# Shaping a nanobody against a mycobacterial DUF732 protein

The target is a DUF732 domain-containing protein from Mycobacteriaceae, and the sequence used here may be a single domain of it.

Target sequence: MTRVFATLALLIGAAITTAPTADADQDSYLKRIEPKMAFLTRTQILTEGQKVCQLIRSGHSSSDAIPMVVEDLNMSVPSAVDLIIAAVVELGC

The binder is a nanobody (VHH) with three binding loops, CDR1, CDR2 and CDR3.

Starting design: QVQLVESGGGLVQAGGSLRLSCAASGFPGAPYRMAWFRRAPGKEREFVAAIYWVGGGAFYTDSVKGRFTISRDHAKNTVSLQMNSLRPEDTAVYYCAATERPSYRYIPEGFDYWGQGTRVTVSA

Predicted complex (target, then binder):
């Protein structure tokens, strides 16, 4: 059958498996993490989440982001872990 | 395999400026952090500046804050050190350093790869 539904479905499936860009998920990320980070501005929180995703996309593990987040935002390791988890889950990295 | 090649050193009068550049090659992935260290005659290597390669956060030793700026260029695979308001005490061999491992130790042992160095001489 010339209707290769598998080809069409694979194209749709490939598009579906890619998470939306950081812009699309920014509101859910901020809603999740912003209440935990009252000492930071929204811009600091958003920018750092984007850096976490860029680091992961460059080939590093999410845990490799811990020293970067700790140093960039002058926060504790547990807080940095919370931010990294929120970035991975909500920004789709 | 990993190579770091510094350039831009030279002789300059106090108050002058120089821009150092470090070309990086041979990394299998992205470096984690790159840095500049310096060694004045008769002294140990000391930290000058570091930058997270991906995120761009920059950190400086106190004596250079406000005068030196570290930057990176992903397209050229370079890190640079803009040095303004140079003083005779900035006279040293400047080394580019890099690590692929997550770390924020600002000592030579925290960096795995080193360039050959470029000499900066600041005359009074």
């Amino acid at each position: 059958m010339t209707r290769v539904f598998a080809t069409l479905a694979l194209l749709i499936g490939a598009a579906i498996t890619t998470a939306p860009t950081a812009d699309a998920d920014q509101d859910s990320y901020l809603k999740r993490i912003e209440p935990k980070m009252a000492f930071l501005t929204r811009t600091q929180i958003l920018t750092e989440g984007q850096k976490v995703c860029q680091l992961i996309r460059s080939g590093h593990s999410s845990s490799d982001a811990i020293p970067m987040v700790v140093e960039d935002l002058n926060m504790s390791v547990p807080s940095a872990v919370d931010l990294i988890i929120a970035a991975v889950v909500e920004l789709g990295c | 395999q990993v190579q770091l090649v510094e350039s831009g050193g030279g002789l300059v009068q106090a108050g002058g400026s120089l821009r150092l550049s470090c070309a990086a090659s041979g990394f299998p992935g992205a470096p984690y952090r790159m840095a500049w260290f310096r060694r004045a005659p008769g002294k140990e290597r000391e930290f000058v500046a570091a930058i997270y390669w991906v995120g761009g956060g920059a950190f400086y030793t106190d004596s250079v804050k406000g005068r030196f700026t570290i930057s990176r260029d992903h397209a050229k695979n370079t890190v640079s050190l803009q040095m303004n308001s140079l003083r005779p005490e900035d006279t040293a061999v400047y080394y580019c350093a890099a690590t692929e491992r997550p770390s924020y130790r600002y000592i030579p042992e925290g960096f795995d790869y080193w360039g050959q160095g470029t000499r900066v001489t600041v005359s009074a």

The site on the target is mostly helical. One stretch presents K51, Q54, L55 and S58, followed by a short loop at G59 and H60. Another runs from D64 to D72, placing nonpolar P67 and M68 between acidic D64 and the acidic pair E71 and D72, with V77 further along. Numbering is sequential along each chain and follows no antibody scheme.

All structures and outcomes here are computed predictions, plausible but untested by experiment. Each variant is built from the best design so far and compared with it.

## CDR3 and the helix that carries E71

The predicted effect of Y106W on binding is strongly negative. In the starting design, Y106 of CDR3 lies against target E71 and hydrogen-bonds to it. With tryptophan, the nanobody has no reliable placement on the target. The larger ring probably fits poorly here, or puts its hydrogen-bond donor out of reach of the acid.

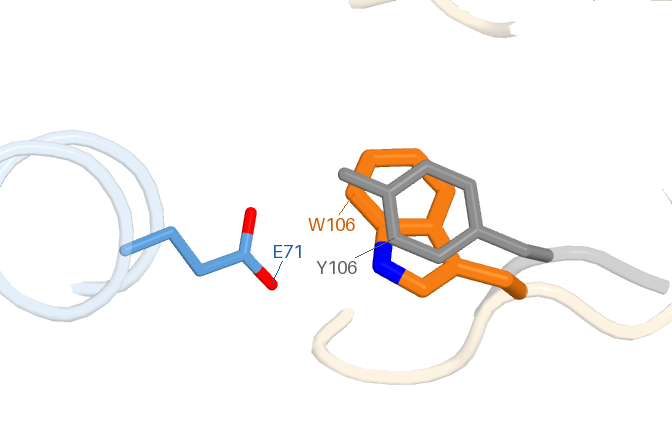
Binder swap Y106W beside target E71, with the old side chain in gray, the new one in orange and the target in blue. Throughout, dashed lines are the polar contacts of just the one model drawn; the description keeps to bonds found in a majority of the models.

Following A30Q+P102V, the modelled complex is far less stable. Before the swaps, A30 of CDR1 only grazes target S58 and H60, while P102 of CDR3 rests on target D64 and P67. Afterwards the binding geometry is uncertain. Proline restricts the backbone, so losing it may loosen CDR3, but the longer glutamine could also crowd the target's loop.

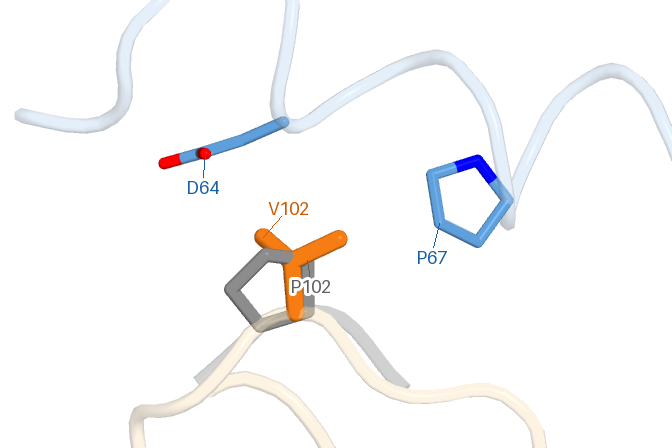
Binder swap P102V near target D64 and P67, with the variant laid onto the earlier design's pose.

## CDR1 and CDR2 around target L55

Should Y32H+G57Y be adopted, the target is expected to be held much more weakly. Y32 of CDR1 sits against target L55, H60 and D64 and hydrogen-bonds to the D64 backbone, while G57 of CDR2 just brushes target K51 and D72. The variant yields no dependable pose. Histidine may be too short to reach that backbone, or tyrosine too bulky for the glycine's place.

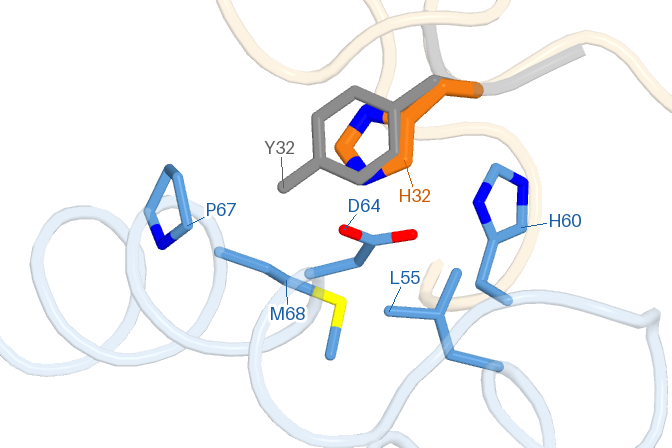
Binder swap Y32H among target L55, H60, D64, P67 and M68, overlaid on the earlier design's pose.

The V54I+Y104A variant, still built from the starting design, is predicted to be much the weaker binder. Binder V54 ordinarily packs against target Q54 and L55, and binder Y104 covers target P67 and E71. No trustworthy arrangement emerges after the swaps. Alanine removes a broad ring and isoleucine adds bulk to an existing contact, so either could be responsible.

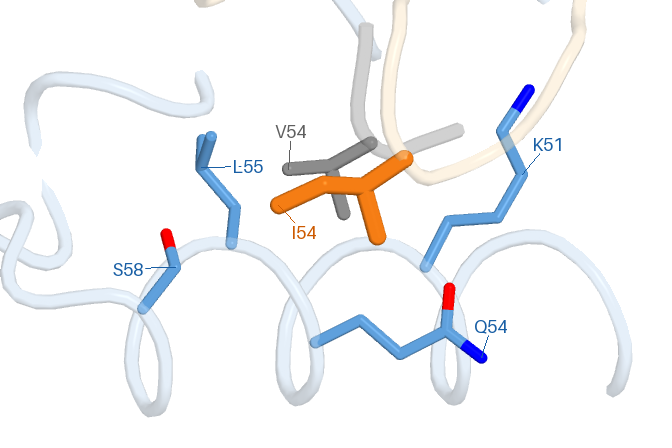
Binder swap V54I beside target K51, Q54, L55 and S58.

The computed effect of Y32I on binding is strongly negative. Where tyrosine lies across target L55, H60 and D64, isoleucine leaves the nanobody without a convincing position. This swap comes alone, so it shows that binder position 32 matters. A branched hydrocarbon apparently cannot stand in for a flat ring tipped with a hydroxyl.

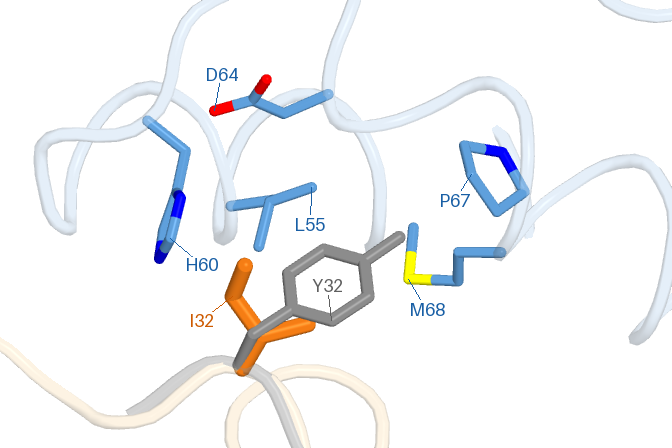
Binder swap Y32I among target L55, H60, D64, P67 and M68, overlaid on the earlier design's pose.

Following Y32F+G57K, the complex is predicted to be far less stable, and its geometry is too uncertain to read. Phenylalanine keeps the ring but lacks the hydroxyl for bonding to the target's D64 backbone. That loss is a plausible cause, although the lysine also brings bulk and positive charge close to target K51. The starting design remains the best design so far.

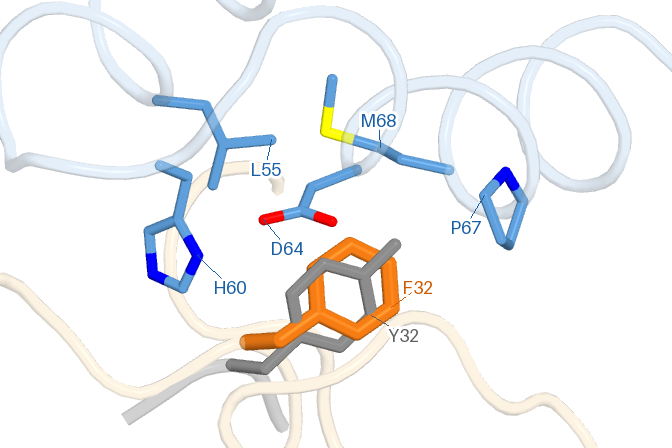
Binder swap Y32F among target L55, H60, D64, P67 and M68.

## Around the target's acidic pair, E71 and D72

Should G57S be adopted, the target is expected to be held more tightly. Glycine hardly reaches target K51 and D72, whereas serine hydrogen-bonds to both. Its small hydroxyl can accept a bond from lysine and donate one to aspartate, which likely explains the gain. Binder Y104 loses its packing against target E71, yet this variant becomes the best design so far.

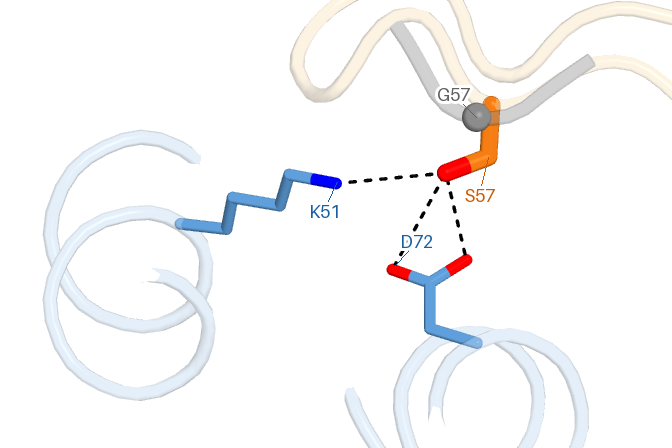
Binder swap G57S with target K51 and D72.

Built on that design, the R33K+F59R variant is predicted to be neither stronger nor weaker. Binder R33 forms a salt bridge with target E71, which the shorter lysine scarcely reaches. Meanwhile, binder position 59 trades packing against E71 for a salt bridge of its own, and the binder's A30 backbone loses a hydrogen bond to target H60. The charge pairing seems to move without net benefit, and neither swap is kept.

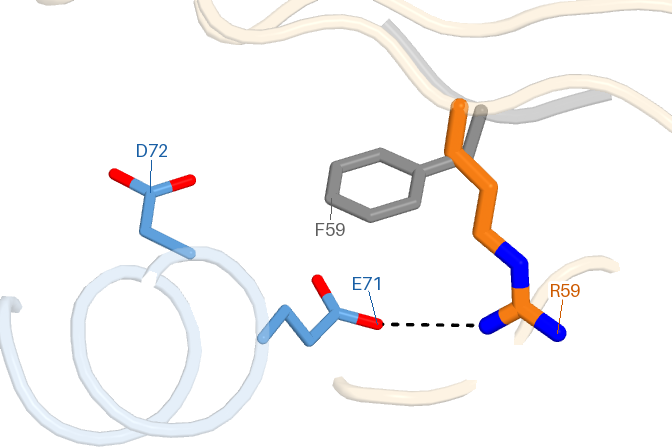
Binder swap F59R beside target E71 and D72.

The predicted effect of Y106H on binding is strongly positive. Histidine keeps the hydrogen bond to target E71 while giving up tyrosine's packing there. Binder Y104 regains its contact with E71, and binder Y32 adds a hydrogen bond to the target's M68 backbone. In exchange, Y32 stops packing against target H60 and D64, and binder A30 loses its bond to H60.

Taken with Y106W, this suggests that a compact donor lets neighbouring residues settle better, though the contacts alone do not explain so large a gain. Y106H is carried forward with G57S.

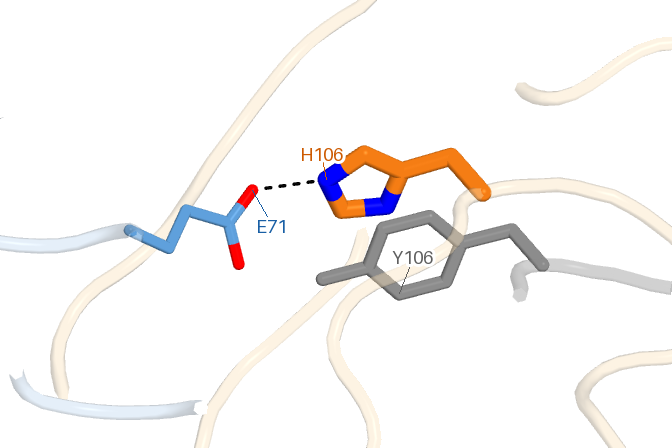
Binder swap Y106H beside target E71.

## The surface at target P67 and M68

Following Y32M+S103V, the modelled complex is far less stable. Binder Y32 by now touches target L55 and bonds to the target backbone at D64 and M68, while S103 of CDR3 only skims target P67. The variant cannot be placed with confidence. Methionine has neither ring nor hydroxyl, which fits the earlier results at position 32, but valine may share the blame.

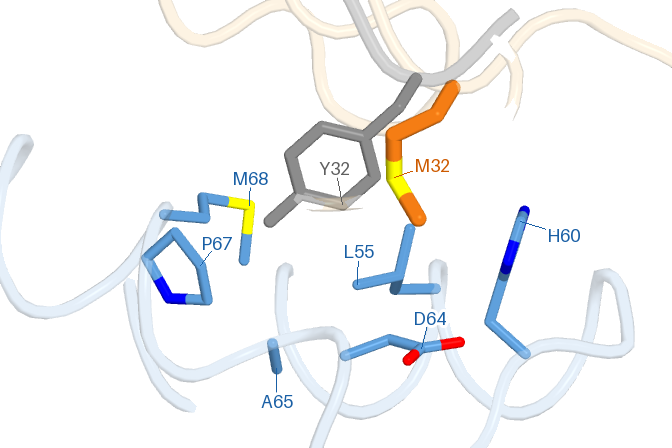
Binder swap Y32M among target L55, H60, D64, A65, P67 and M68.

Should Y52N+S103R be adopted, the target is expected to be held much more weakly. Y52 of CDR2 lies against target M68 and E71 and hydrogen-bonds to E71, whereas asparagine makes no lasting contact. The new arginine only brushes target P67 and E71.

The whole nanobody shifts. Binder P102 meets target H60, and binder R105 packs against target E71 and bonds to it through its own backbone. However, binder Y32 loses its bonds to the target backbone, and binder V54 leaves target Q54. New contacts in a displaced pose need not repay the lost ones.

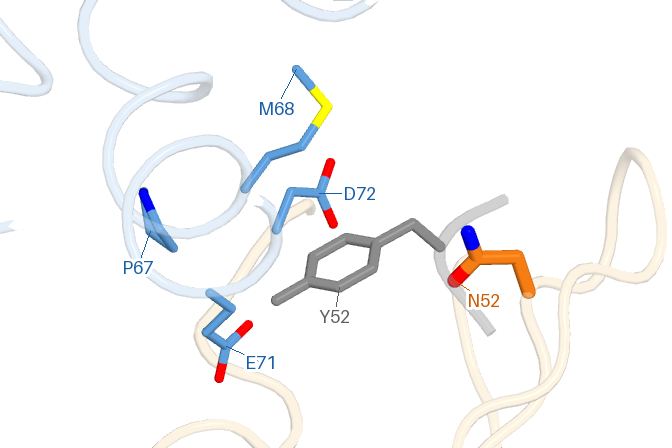
Binder swap Y52N near target P67, M68, E71 and D72.

The Y52K variant, built from the same best design so far, is predicted to be much the weaker binder. Lysine might seem a natural partner for target E71, but no credible pose results. A flexible, charged chain probably cannot both cover target M68 and aim a hydrogen bond at E71 as tyrosine does.

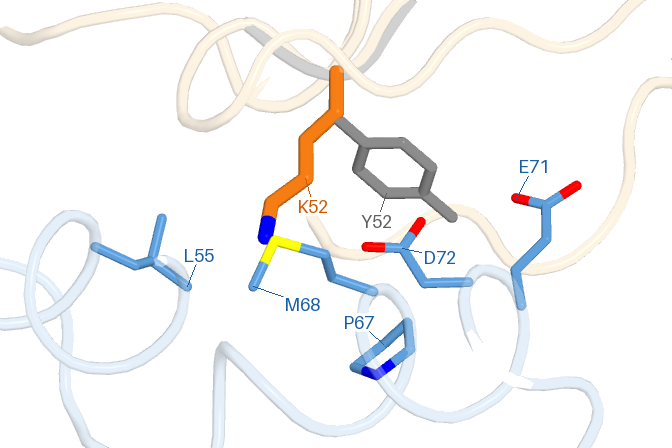
Binder swap Y52K near target L55, P67, M68, E71 and D72, overlaid on the earlier design's pose.

The computed effect of S103D on binding is strongly negative. Serine's faint contact with target P67 disappears, which seems too little to explain the result. Aspartate may be repelled by this acidic face of the target, or it may alter the shape of CDR3. The binder keeps S103.

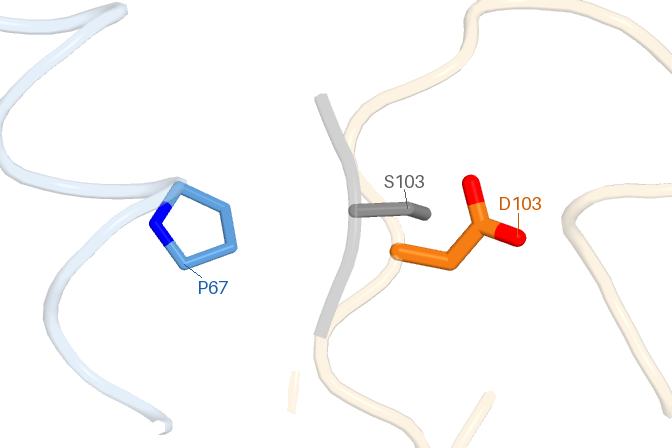
Binder swap S103D near target P67.

## The flanks of the site: the G59–H60 loop and D72

Following G29R+F59Y, the complex is predicted to be more stable. Binder G29 has no persistent contact, but arginine reaches from CDR1 to hydrogen-bond with the backbone of target G59. At binder position 59, tyrosine preserves the packing against target E71 and adds hydrogen bonds to the side chain and backbone of target D72. Either swap could supply the gain, and both are carried forward.

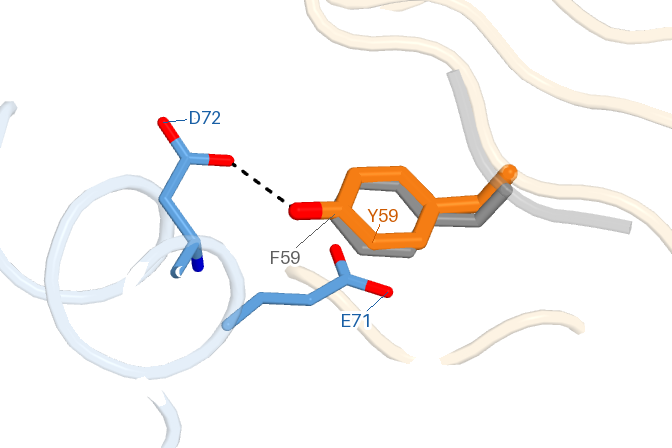
Binder swap F59Y beside target E71 and D72.

Should Y59F+Y104T be adopted, the target is expected to be held more weakly. Returning to phenylalanine removes the bonds to target D72. Threonine still touches target P67 and E71 but misses V70, which binder Y104 reaches. Binder A30 and Y32 regain contacts with target H60, apparently too little to compensate. The cost cannot be divided between the swaps, and both tyrosines stay.

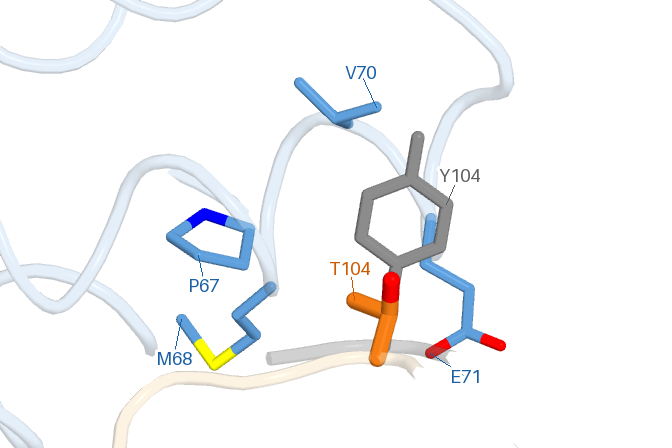
Binder swap Y104T near target P67, M68, V70 and E71.

The R29M+V54H variant is predicted to bind much more weakly than the best design so far. Methionine cannot donate arginine's hydrogen bond and merely grazes target S58 and G59. Histidine keeps valine's contact with target L55 but leaves target Q54 for S58, where it packs and hydrogen-bonds. That new bond does not rescue the variant, perhaps because a larger, polar ring suits this spot poorly. Neither swap is kept.

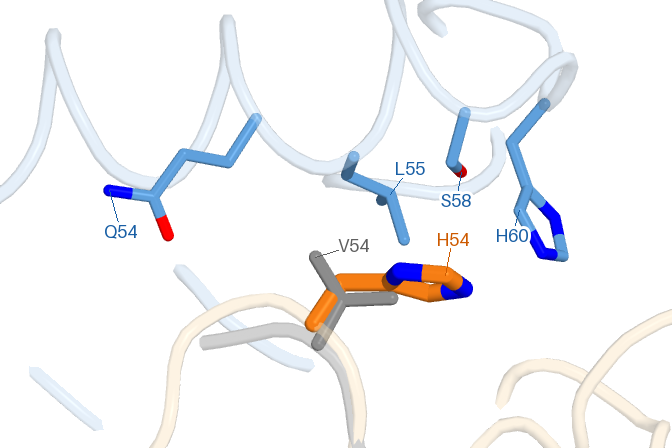
Binder swap V54H among target Q54, L55, S58 and H60.

The predicted effect of E100T+G110S on binding is positive. Neither CDR3 position has a steady target contact beforehand; afterwards T100 just brushes target H60, and S110 still has none. Elsewhere, binder A30 and Y32 regain their contacts with H60, binder R29 loses its bond to target G59, and binder Y104 trades target V70 and E71 for V77. The benefit is probably indirect, arising from less negative charge near an acidic site or from a change in loop shape. Both swaps are kept.

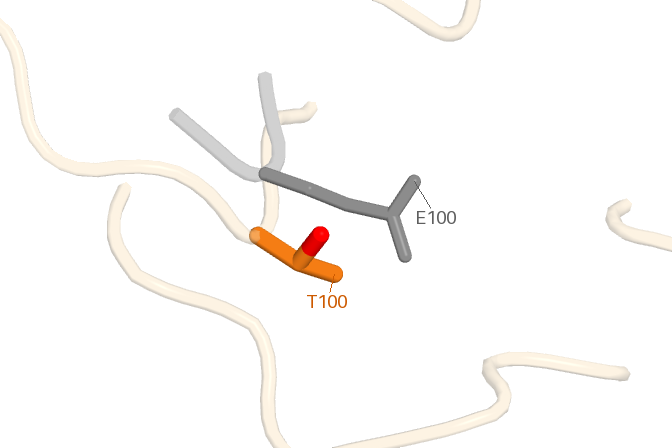
Binder swap E100T, with no target residue close enough to be drawn.

## The interface as a whole

The best design overall carries G29R+G57S+F59Y+E100T+Y106H+G110S. It is predicted to bind far better than the starting design, and its interface is modelled with confidence.

Final design: QVQLVESGGGLVQAGGSLRLSCAASGFPRAPYRMAWFRRAPGKEREFVAAIYWVGGSAYYTDSVKGRFTISRDHAKNTVSLQMNSLRPEDTAVYYCAATTRPSYRHIPESFDYWGQGTRVTVSA

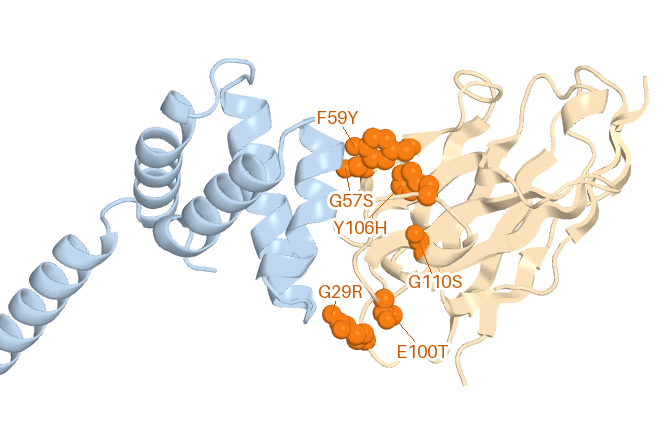
The final complex, with the target in pale blue, the binder in pale orange and the side chains that differ from the start as orange spheres.

The predictions favor tyrosines at binder positions 32 and 52, where ring packing combines with hydrogen bonding. Y32 covers target L55, H60 and D64 and bonds to the backbone of D64 and M68, while Y52 rests on target M68 and bonds to E71. Binder V54 adds packing against target Q54 and L55, binder P102 against target D64 and P67, and binder Y104 against target P67 and V77. The case for keeping these three rests on paired swaps only.

At the target's acidic pair, the predictions favor well-sized hydrogen-bond donors on the binder: histidine at 106 for E71, serine at 57 for D72 and, less certainly, tyrosine at 59 for both. On the other flank, binder R29 ends up hydrogen-bonded to target H60 and salt-bridged to D64, and uncharged T100 with S110 is preferred in CDR3.

The predictions argue against replacing the binder's tyrosine at 32 or 52, enlarging position 106 to tryptophan, or placing aspartate at 103. Larger side chains at 54 and 57 are also suspect, though they appear only alongside other swaps. Positive charge alone is no assurance of a gain on this acidic surface, where the favored binder keeps its aromatic packing and adds polar groups that fit around it.